Biochemist: The target is a terminase, or possibly one domain of it: MAGFLEYPEFDWERPLVVQKKYVKSRDDLRIKLIRILQERKKYEEPFKDLVEQYISLWETSQLLRQDIKLNGIRIDGKKNDSVSLQVNVNKQMMVMLEKLGIEAKELKSEDGEDI

The starting design is a 94-residue minibinder: SEFERRVGKFVSEEEFRRFLEEFKKAKPGEVVSLVLRSKSGKEIELYLYKVKNPEQIKRIALRLSRSIIRKKAKDDPELQEAAIAVAEEFARQQ

Backbone model:
Amino acid sequence: MAGFLEYPEFDWERPLVVQKKYVKSRDDLRIKLIRILQERKKYEEPFKDLVEQYISLWETSQLLRQDIKLNGIRIDGKKNDSVSLQVNVNKQMMVMLEKLGIEAKELKSEDGEDI
Amino acid sequence: SEFERRVGKFVSEEEFRRFLEEFKKAKPGEVVSLVLRSKSGKEIELYLYKVKNPEQIKRIALRLSRSIIRKKAKDDPELQEAAIAVAEEFARQQ
Repeated sequence: MAGFLEYPEFDWERPLVVQKKYVKSRDDLRIKLIRILQERKKYEEPFKDLVEQYISLWETSQLLRQDIKLNGIRIDGKKNDSVSLQVNVNKQMMVMLEKLGIEAKELKSEDGEDI
Repeated sequence: SEFERRVGKFVSEEEFRRFLEEFKKAKPGEVVSLVLRSKSGKEIELYLYKVKNPEQIKRIALRLSRSIIRKKAKDDPELQEAAIAVAEEFARQQ
């Protein structure tokens, strides 16, 4: 099922109710990515755009993860569709890190937060 | 309106108007908060922001918002219902 998330749409009119800690984690991740690229003298296009694409995928991954945590792997006797979607999103995140030249271990989070 | 009836007990008209103005001005990724307060003094603070959601996960995002609200306002059904109404109003396709 390659590519079902390959072109996310803009939806500026659809708010997501989140916890404040989630917003901080996203902002901290963005800052860390930018700092790594600045240290390597690469924080310019196309890498600026790739950073924002990675952040978008990260937001989606966190949404899916928290949905599974709160609602389980099955909902009303049916498989939670977040399970398979998370596999695809995680794959796209790894591709984005490869394009950025950044290893996942360089992005160790300080603390995980639940949504 | 039905929305006003469900929510109006929990936030002043002035506070809600300010929230709507701030949310309309907000850029993607900026957070706008709204506090709903019950008569008993219980509060829920909703953190809302415009986020890019692929069309195929929009339903999941609303479901998650409801789940978060139900957890936070577990002990106050009217506050919970009002907070869900806010989330649902801003998720409408109208």

Where do they meet?

Structural biologist: The binder's third helix lies against a target helix bearing Thr60, Leu63, Asp67 and Leu70, and reaches the target's Asp81. A binder strand and loop meet the target around Pro15 to Val18. All structures and binding changes here come from computational prediction rather than laboratory measurement. Each step is compared with the parent sequence, meaning the best design so far.

Biochemist: What does Phe23Lys/Gln56Met do to the binder?

Structural biologist: The pair is predicted to be deleterious. Binder Phe23 rests against target Pro15, while Gln56 only grazes target Leu85. The variant cannot be placed reliably. Trading an aromatic ring for a charge may cost hydrophobic packing, but neither substitution can be blamed alone.

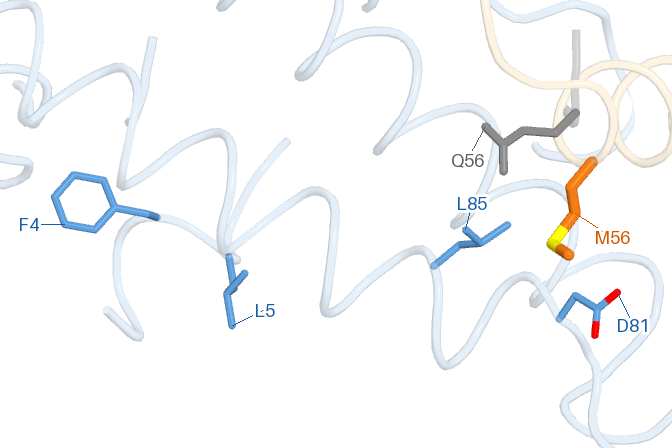
Gln56Met near target Phe4, Leu5, Asp81 and Leu85, with the old side chain gray, the new one orange and target residues blue. These views use one predicted model apiece and draw its polar contacts as dashes; the text counts only contacts that most of the models share.

Biochemist: And Val51Glu, in the loop after the second strand?

Structural biologist: It is predicted to be beneficial, and the variant becomes the parent sequence. Valine touches target Leu16, whereas glutamate has no lasting partner. The binder shifts, bringing its Ile68 against target Arg14, so the gain may come from repositioning.

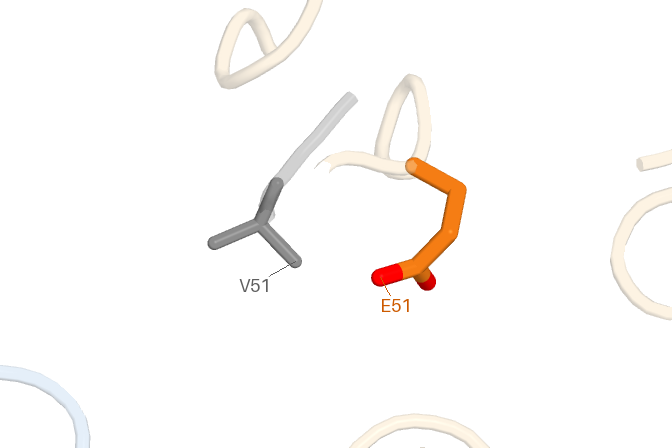
Val51Glu, with the old binder laid onto the new pose and no target residue close enough to draw.

Biochemist: How does Arg63Trp fare in the third helix?

Structural biologist: That variant is expected to be a much weaker binder. Arginine forms salt bridges with target Asp67 and Asp81, hydrogen bonds to Asn80 and leans on Ile75. Tryptophan has no positive charge to offer this acidic patch, which may explain why no dependable binding arrangement emerges.

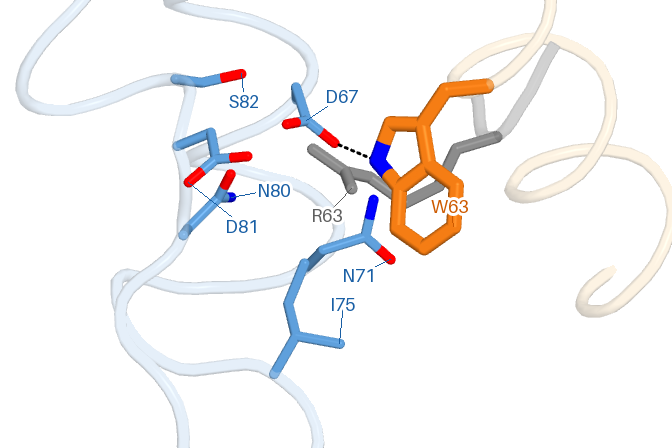
Arg63Trp among target Asp67, Ile75, Asn80 and Asp81.

Biochemist: What about Tyr47Met, on the second strand?

Structural biologist: It is predicted to be very harmful. In the parent sequence, tyrosine covers target Pro15 and Val18, but methionine keeps only Val18. Aromatic rings stack well against proline, and a flexible chain probably makes a poor replacement for that flat surface.

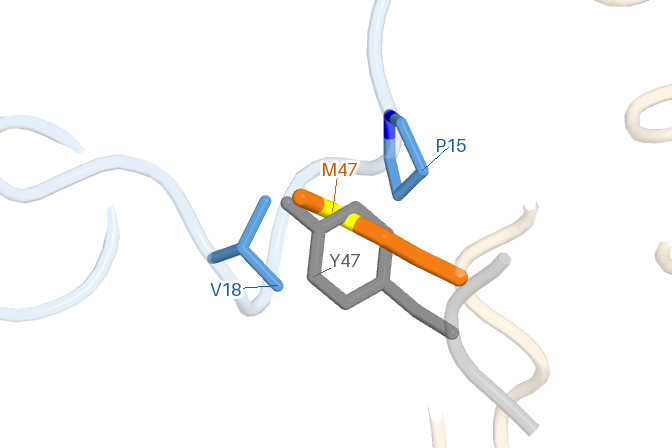
Tyr47Met beside target Pro15 and Val18.

Biochemist: Suppose the third helix takes Ile57Lys/Arg63Glu.

Structural biologist: Together they are predicted to be strongly deleterious. Ile57 normally sits against target Thr60, and Arg63 pairs with the two target aspartates. The variant has no trustworthy placement. Glutamate would plausibly repel those acids, though lysine at a packing position could also contribute.

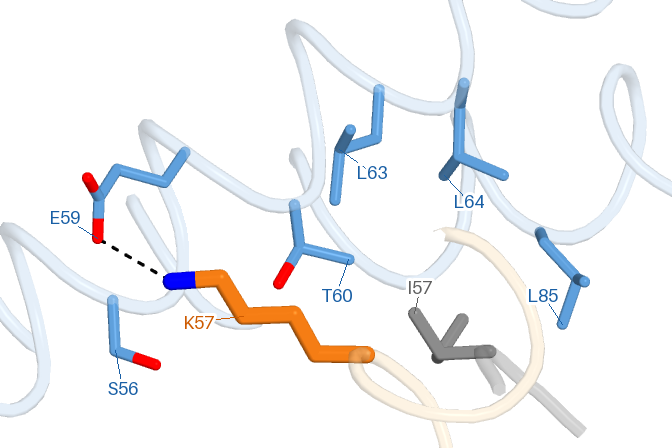
Ile57Lys near target Glu59, Thr60, Leu63 and Leu64.

Biochemist: What happens with Tyr47Leu?

Structural biologist: A weaker binder is expected. Leucine touches both target Pro15 and Val18, just as tyrosine does, so the contacts alone do not explain the loss. Keeping Pro15 may be why it suffers less than methionine, while the ring's shape may still fit best.

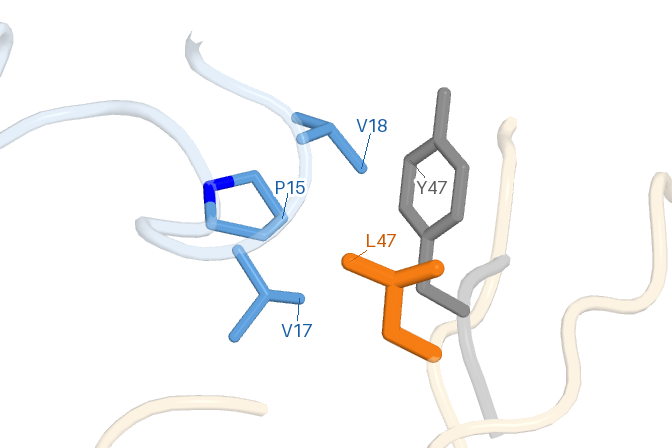
Tyr47Leu with target Pro15, Val17 and Val18.

Biochemist: And Lys52Leu, in the loop before the third helix?

Structural biologist: This step is predicted to be very harmful. Lysine makes a salt bridge with target Glu59, which leucine cannot do, and the variant's position on the target becomes uncertain. The loop may prefer a charged, water-compatible side chain here.

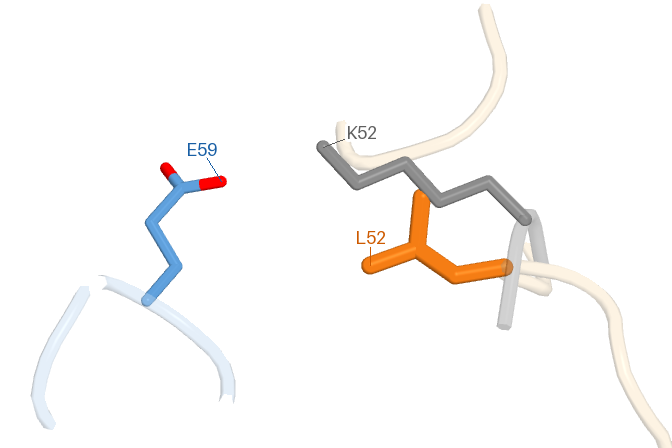
Lys52Leu near target Glu59, with the variant laid onto the earlier design's pose.

Biochemist: What comes of Pro54Ser/Leu64Val?

Structural biologist: The pair is predicted to be helpful, and both substitutions enter the parent sequence. Neither residue at loop position 54 holds a target contact. In the third helix, valine retains leucine's contacts with target Leu63, Gln66 and Asp67 but gives up Leu70.

Meanwhile, binder Gln56 gains a hydrogen bond to target Asp81, binder Ala61 meets target Leu63, and binder Ser67 meets target Leu70. A smaller side chain may let the helix settle closer, or serine may relax the preceding loop. Their contributions cannot be separated.

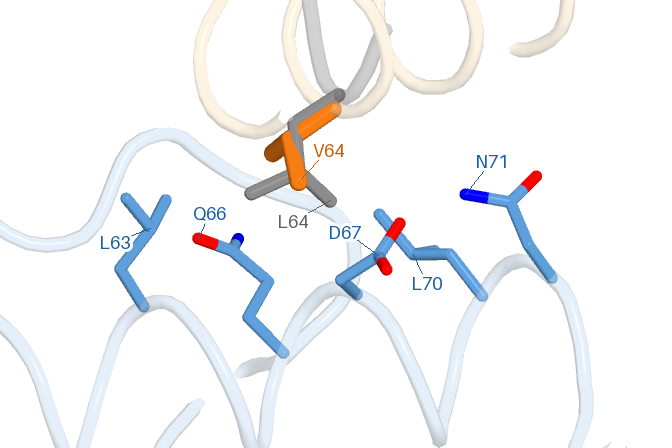
Leu64Val facing target Leu63, Gln66, Asp67 and Leu70.

Biochemist: How about Tyr47Trp/Arg63Tyr?

Structural biologist: The result is expected to be a far weaker binder, and it sits differently. Trp47 touches target Arg14, Pro15 and Gln66, leaving Val18. Tyr63 hydrogen bonds to target Asn80 and the backbone of Asp81, and lies against Asp81, Ser82 and Leu85, but both salt bridges disappear. Lost charge would fit the other position 63 variants, although the bulkier Trp47 may share responsibility.

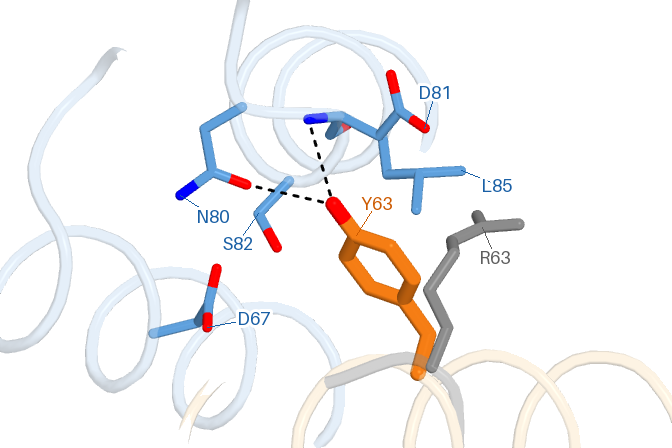
Arg63Tyr near target Asp67, Asn80, Asp81, Ser82 and Leu85, with the old binder laid onto the new pose.

Biochemist: What does Ile60Ala do in the third helix?

Structural biologist: It is predicted to be deleterious. Isoleucine spans target Leu63, Leu64 and Asp67, while alanine reaches only Asp67. Polar contacts also rearrange: target Asp81 loses its bonds to binder Gln56 and Arg63 and pairs with binder Arg59 instead. Uncovering the two target leucines is the likeliest cost.

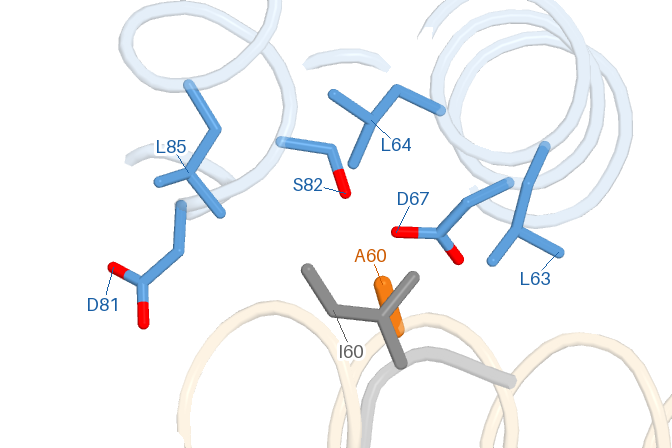
Ile60Ala opposite target Leu63, Leu64, Asp67 and Asp81.

Biochemist: And Lys39Pro?

Structural biologist: That substitution is predicted to be neutral and is not carried forward. Neither side chain engages the target consistently, and this binder loop apparently tolerates proline's restricted backbone.

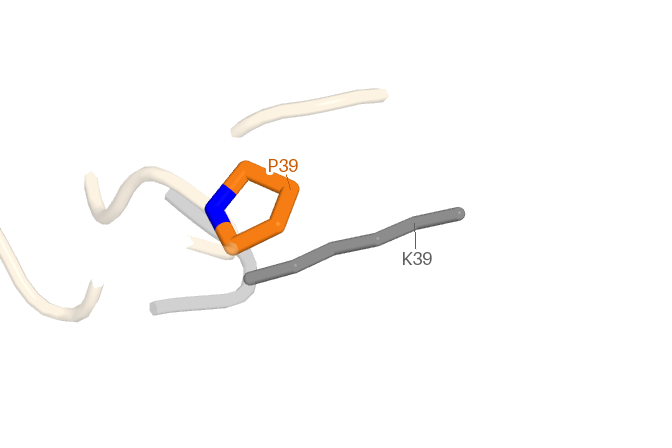
Lys39Pro, with no target residue near enough to draw.

Biochemist: What is the outlook for Lys52Met?

Structural biologist: It is predicted to be harmful. In the current parent sequence, lysine merely brushes target Ser56, and methionine just skims target Leu63. Binder Lys71 also loses contact with target Leu70. The earlier salt bridge is already absent, so it cannot explain both losses at position 52. A preference for polarity in this loop could.

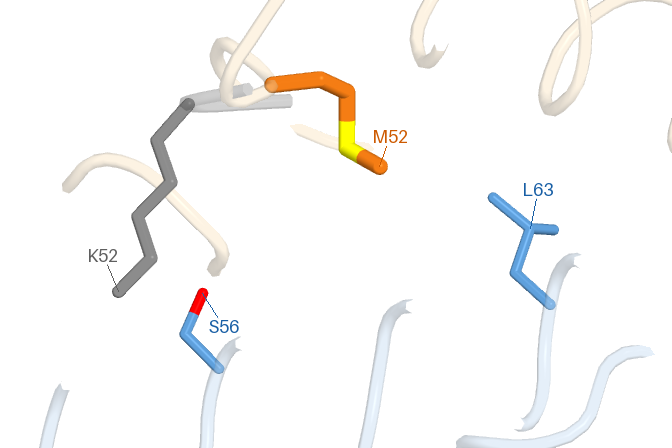
Lys52Met near target Ser56 and Leu63.

Biochemist: How does Val64Lys compare?

Structural biologist: A much weaker binder is expected. Lysine keeps target Leu63 and Gln66, adding a hydrogen bond to the latter, but loses Asp67. Other contacts shuffle, with binder Ala61 leaving target Leu63 and binder Ile68 replacing Lys71 against target Leu70. The long side chain may disturb how the helix is seated.

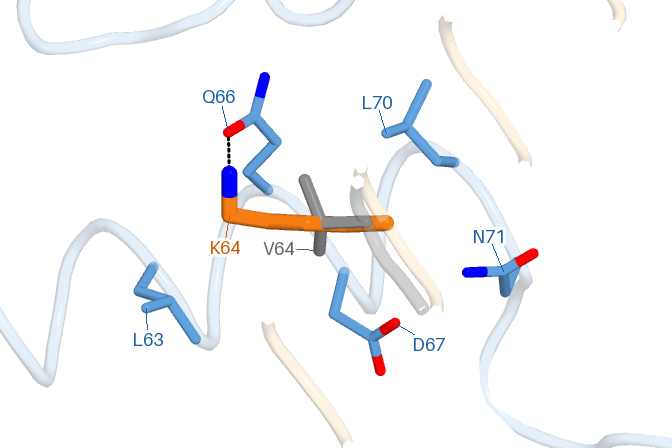
Val64Lys among target Leu63, Gln66, Asp67 and Leu70.

Biochemist: What about Glu51Val, which restores the starting residue?

Structural biologist: It is predicted to be beneficial, so valine returns to the parent sequence. Neither residue has a persistent target partner now, and the contacts offer no explanation. Since the opposite substitution is favored in the starting design, the preference probably depends on the surrounding sequence and pose.

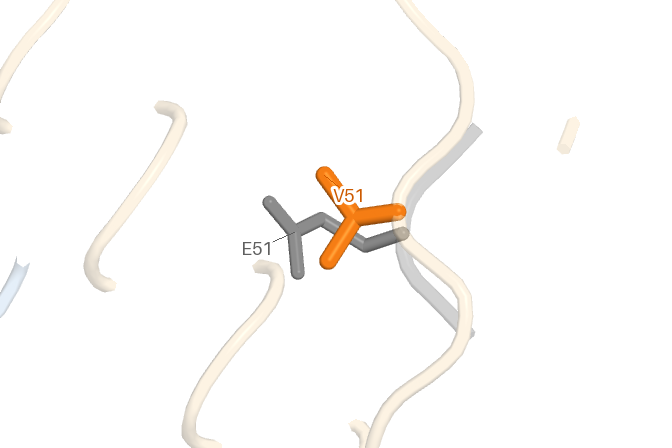
Glu51Val, with no target residue within drawing distance.

Biochemist: And Val64Met?

Structural biologist: This one is predicted to be strongly deleterious. Methionine retains valine's partners and adds target Leu70. However, binder Ile60 loses target Leu63, binder Ser67 loses target Leu70, and binder Ile68 moves from target Arg14 to Leu70. Extra reach at one position seems to come at its neighbors' expense.

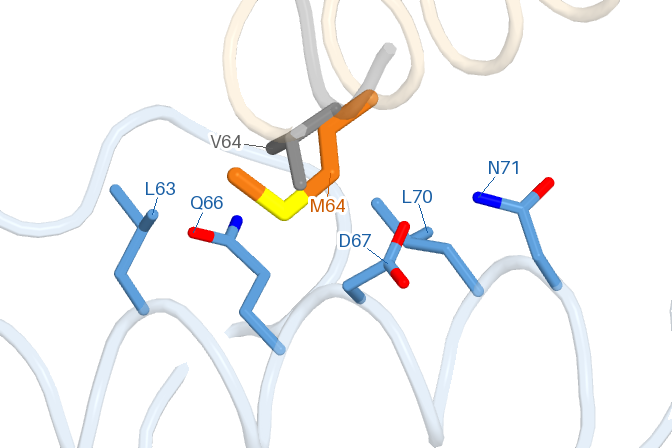
Val64Met beside target Leu63, Gln66, Asp67 and Leu70.

Biochemist: What does Val64His give?

Structural biologist: It is predicted to be very harmful. Valine nestles against target Leu63, Gln66 and Asp67, whereas the histidine variant has no reliable placement from which to read contacts. A rigid, polar ring may be too large for that space.

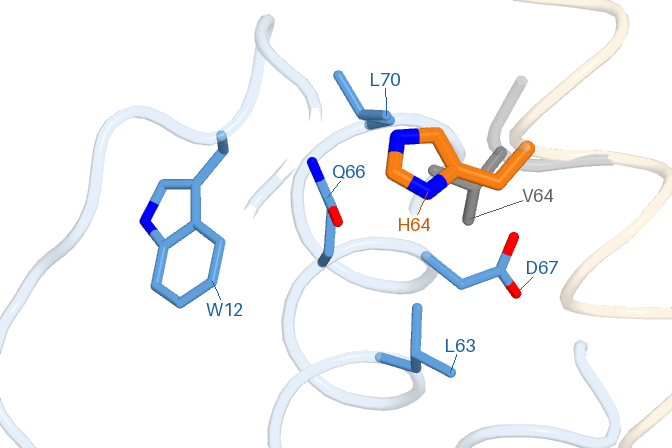
Val64His near target Trp12, Leu63, Gln66, Asp67 and Leu70.

Biochemist: How does Tyr49Leu fare, just past the second strand?

Structural biologist: The variant is expected to be a far weaker binder. Tyrosine rests on target Val17. Leucine instead touches target Leu16, Val18 and Tyr22, with a hydrogen bond between its backbone and that of Leu16. The binder shifts, and its Ile57 leaves target Thr60, suggesting that the new local contacts compromise the wider fit.

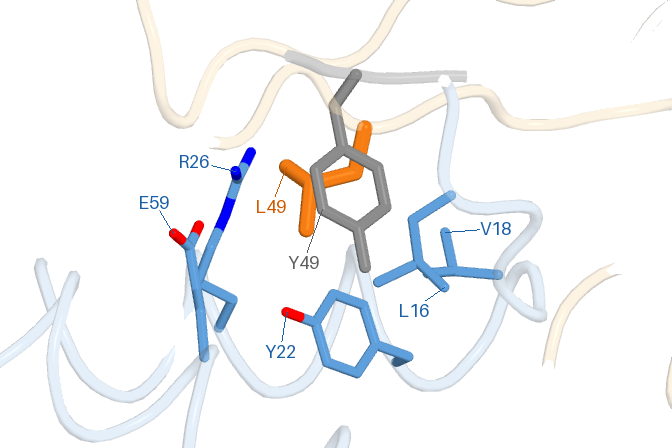
Tyr49Leu near target Leu16, Val18 and Tyr22, with the old binder laid onto the new pose.

Biochemist: And Val64Gln/Ser67Ala, both in the third helix?

Structural biologist: The combination is predicted to be strongly deleterious. Glutamine keeps valine's contacts, reaches target Leu70 and hydrogen bonds to the backbone of target Leu63. Alanine loses serine's contact with target Leu70 and its hydrogen bond to Asn71, which it now only grazes. Binder Ile60 also loses target Leu64. Crowding, the missing hydroxyl or both could be responsible.

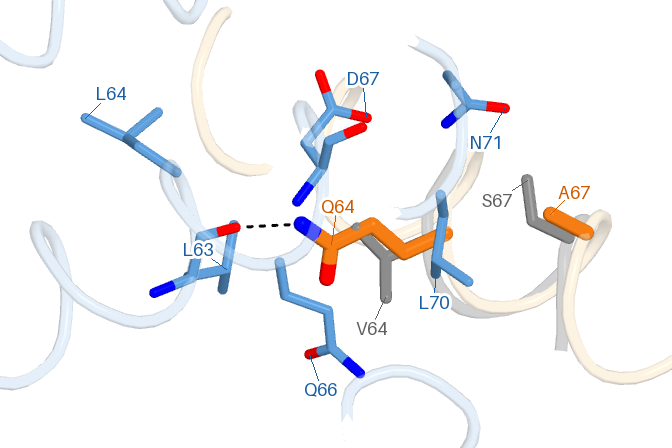
Val64Gln/Ser67Ala facing target Leu63, Leu64, Gln66, Asp67, Leu70 and Asn71.

Biochemist: Which design ranks highest overall?

Structural biologist: The one that differs from the start by Pro54Ser/Leu64Val: SEFERRVGKFVSEEEFRRFLEEFKKAKPGEVVSLVLRSKSGKEIELYLYKVKNSEQIKRIALRVSRSIIRKKAKDDPELQEAAIAVAEEFARQQ

It is expected to be a much stronger binder than the starting design, and its interface is modelled with confidence.

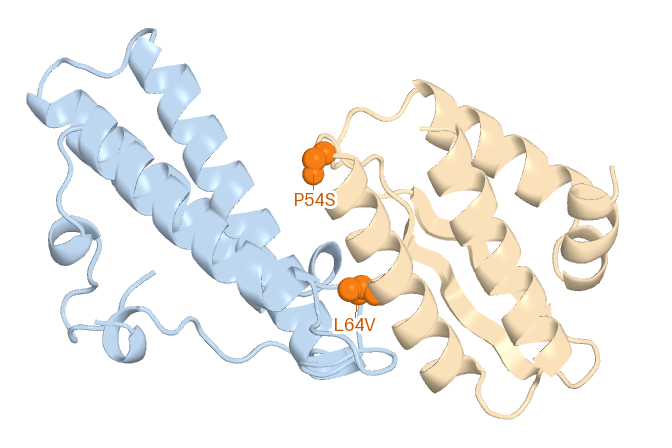
The whole final complex, with the target pale blue, the binder pale orange and the Pro54Ser/Leu64Val side chains as orange spheres.

Biochemist: So what does this target want from a binder?

Structural biologist: The predictions favor a closely seated helix with arginine at binder position 63 to pair with target Asp67 and Asp81, and isoleucine at 60 to cover target Leu63 and Leu64. Binder position 64 does best with compact, hydrophobic valine, seen here alongside Ser54. Around these, binder Gln56 and Ser67 supply hydrogen bonds and Ile57 covers target Thr60, though no step isolates their value.

Outside the helix, the predictions favor tyrosines at binder positions 47 and 49, against target Pro15, Val17 and Val18, and lysine over a hydrophobic residue at binder position 52. They argue against removing the binder's positive charge at 63, shrinking 60 to alanine, swapping either tyrosine for an aliphatic chain, or putting long or bulky polar side chains at 64. Extra contacts at one residue deserve caution whenever they displace others along the helix.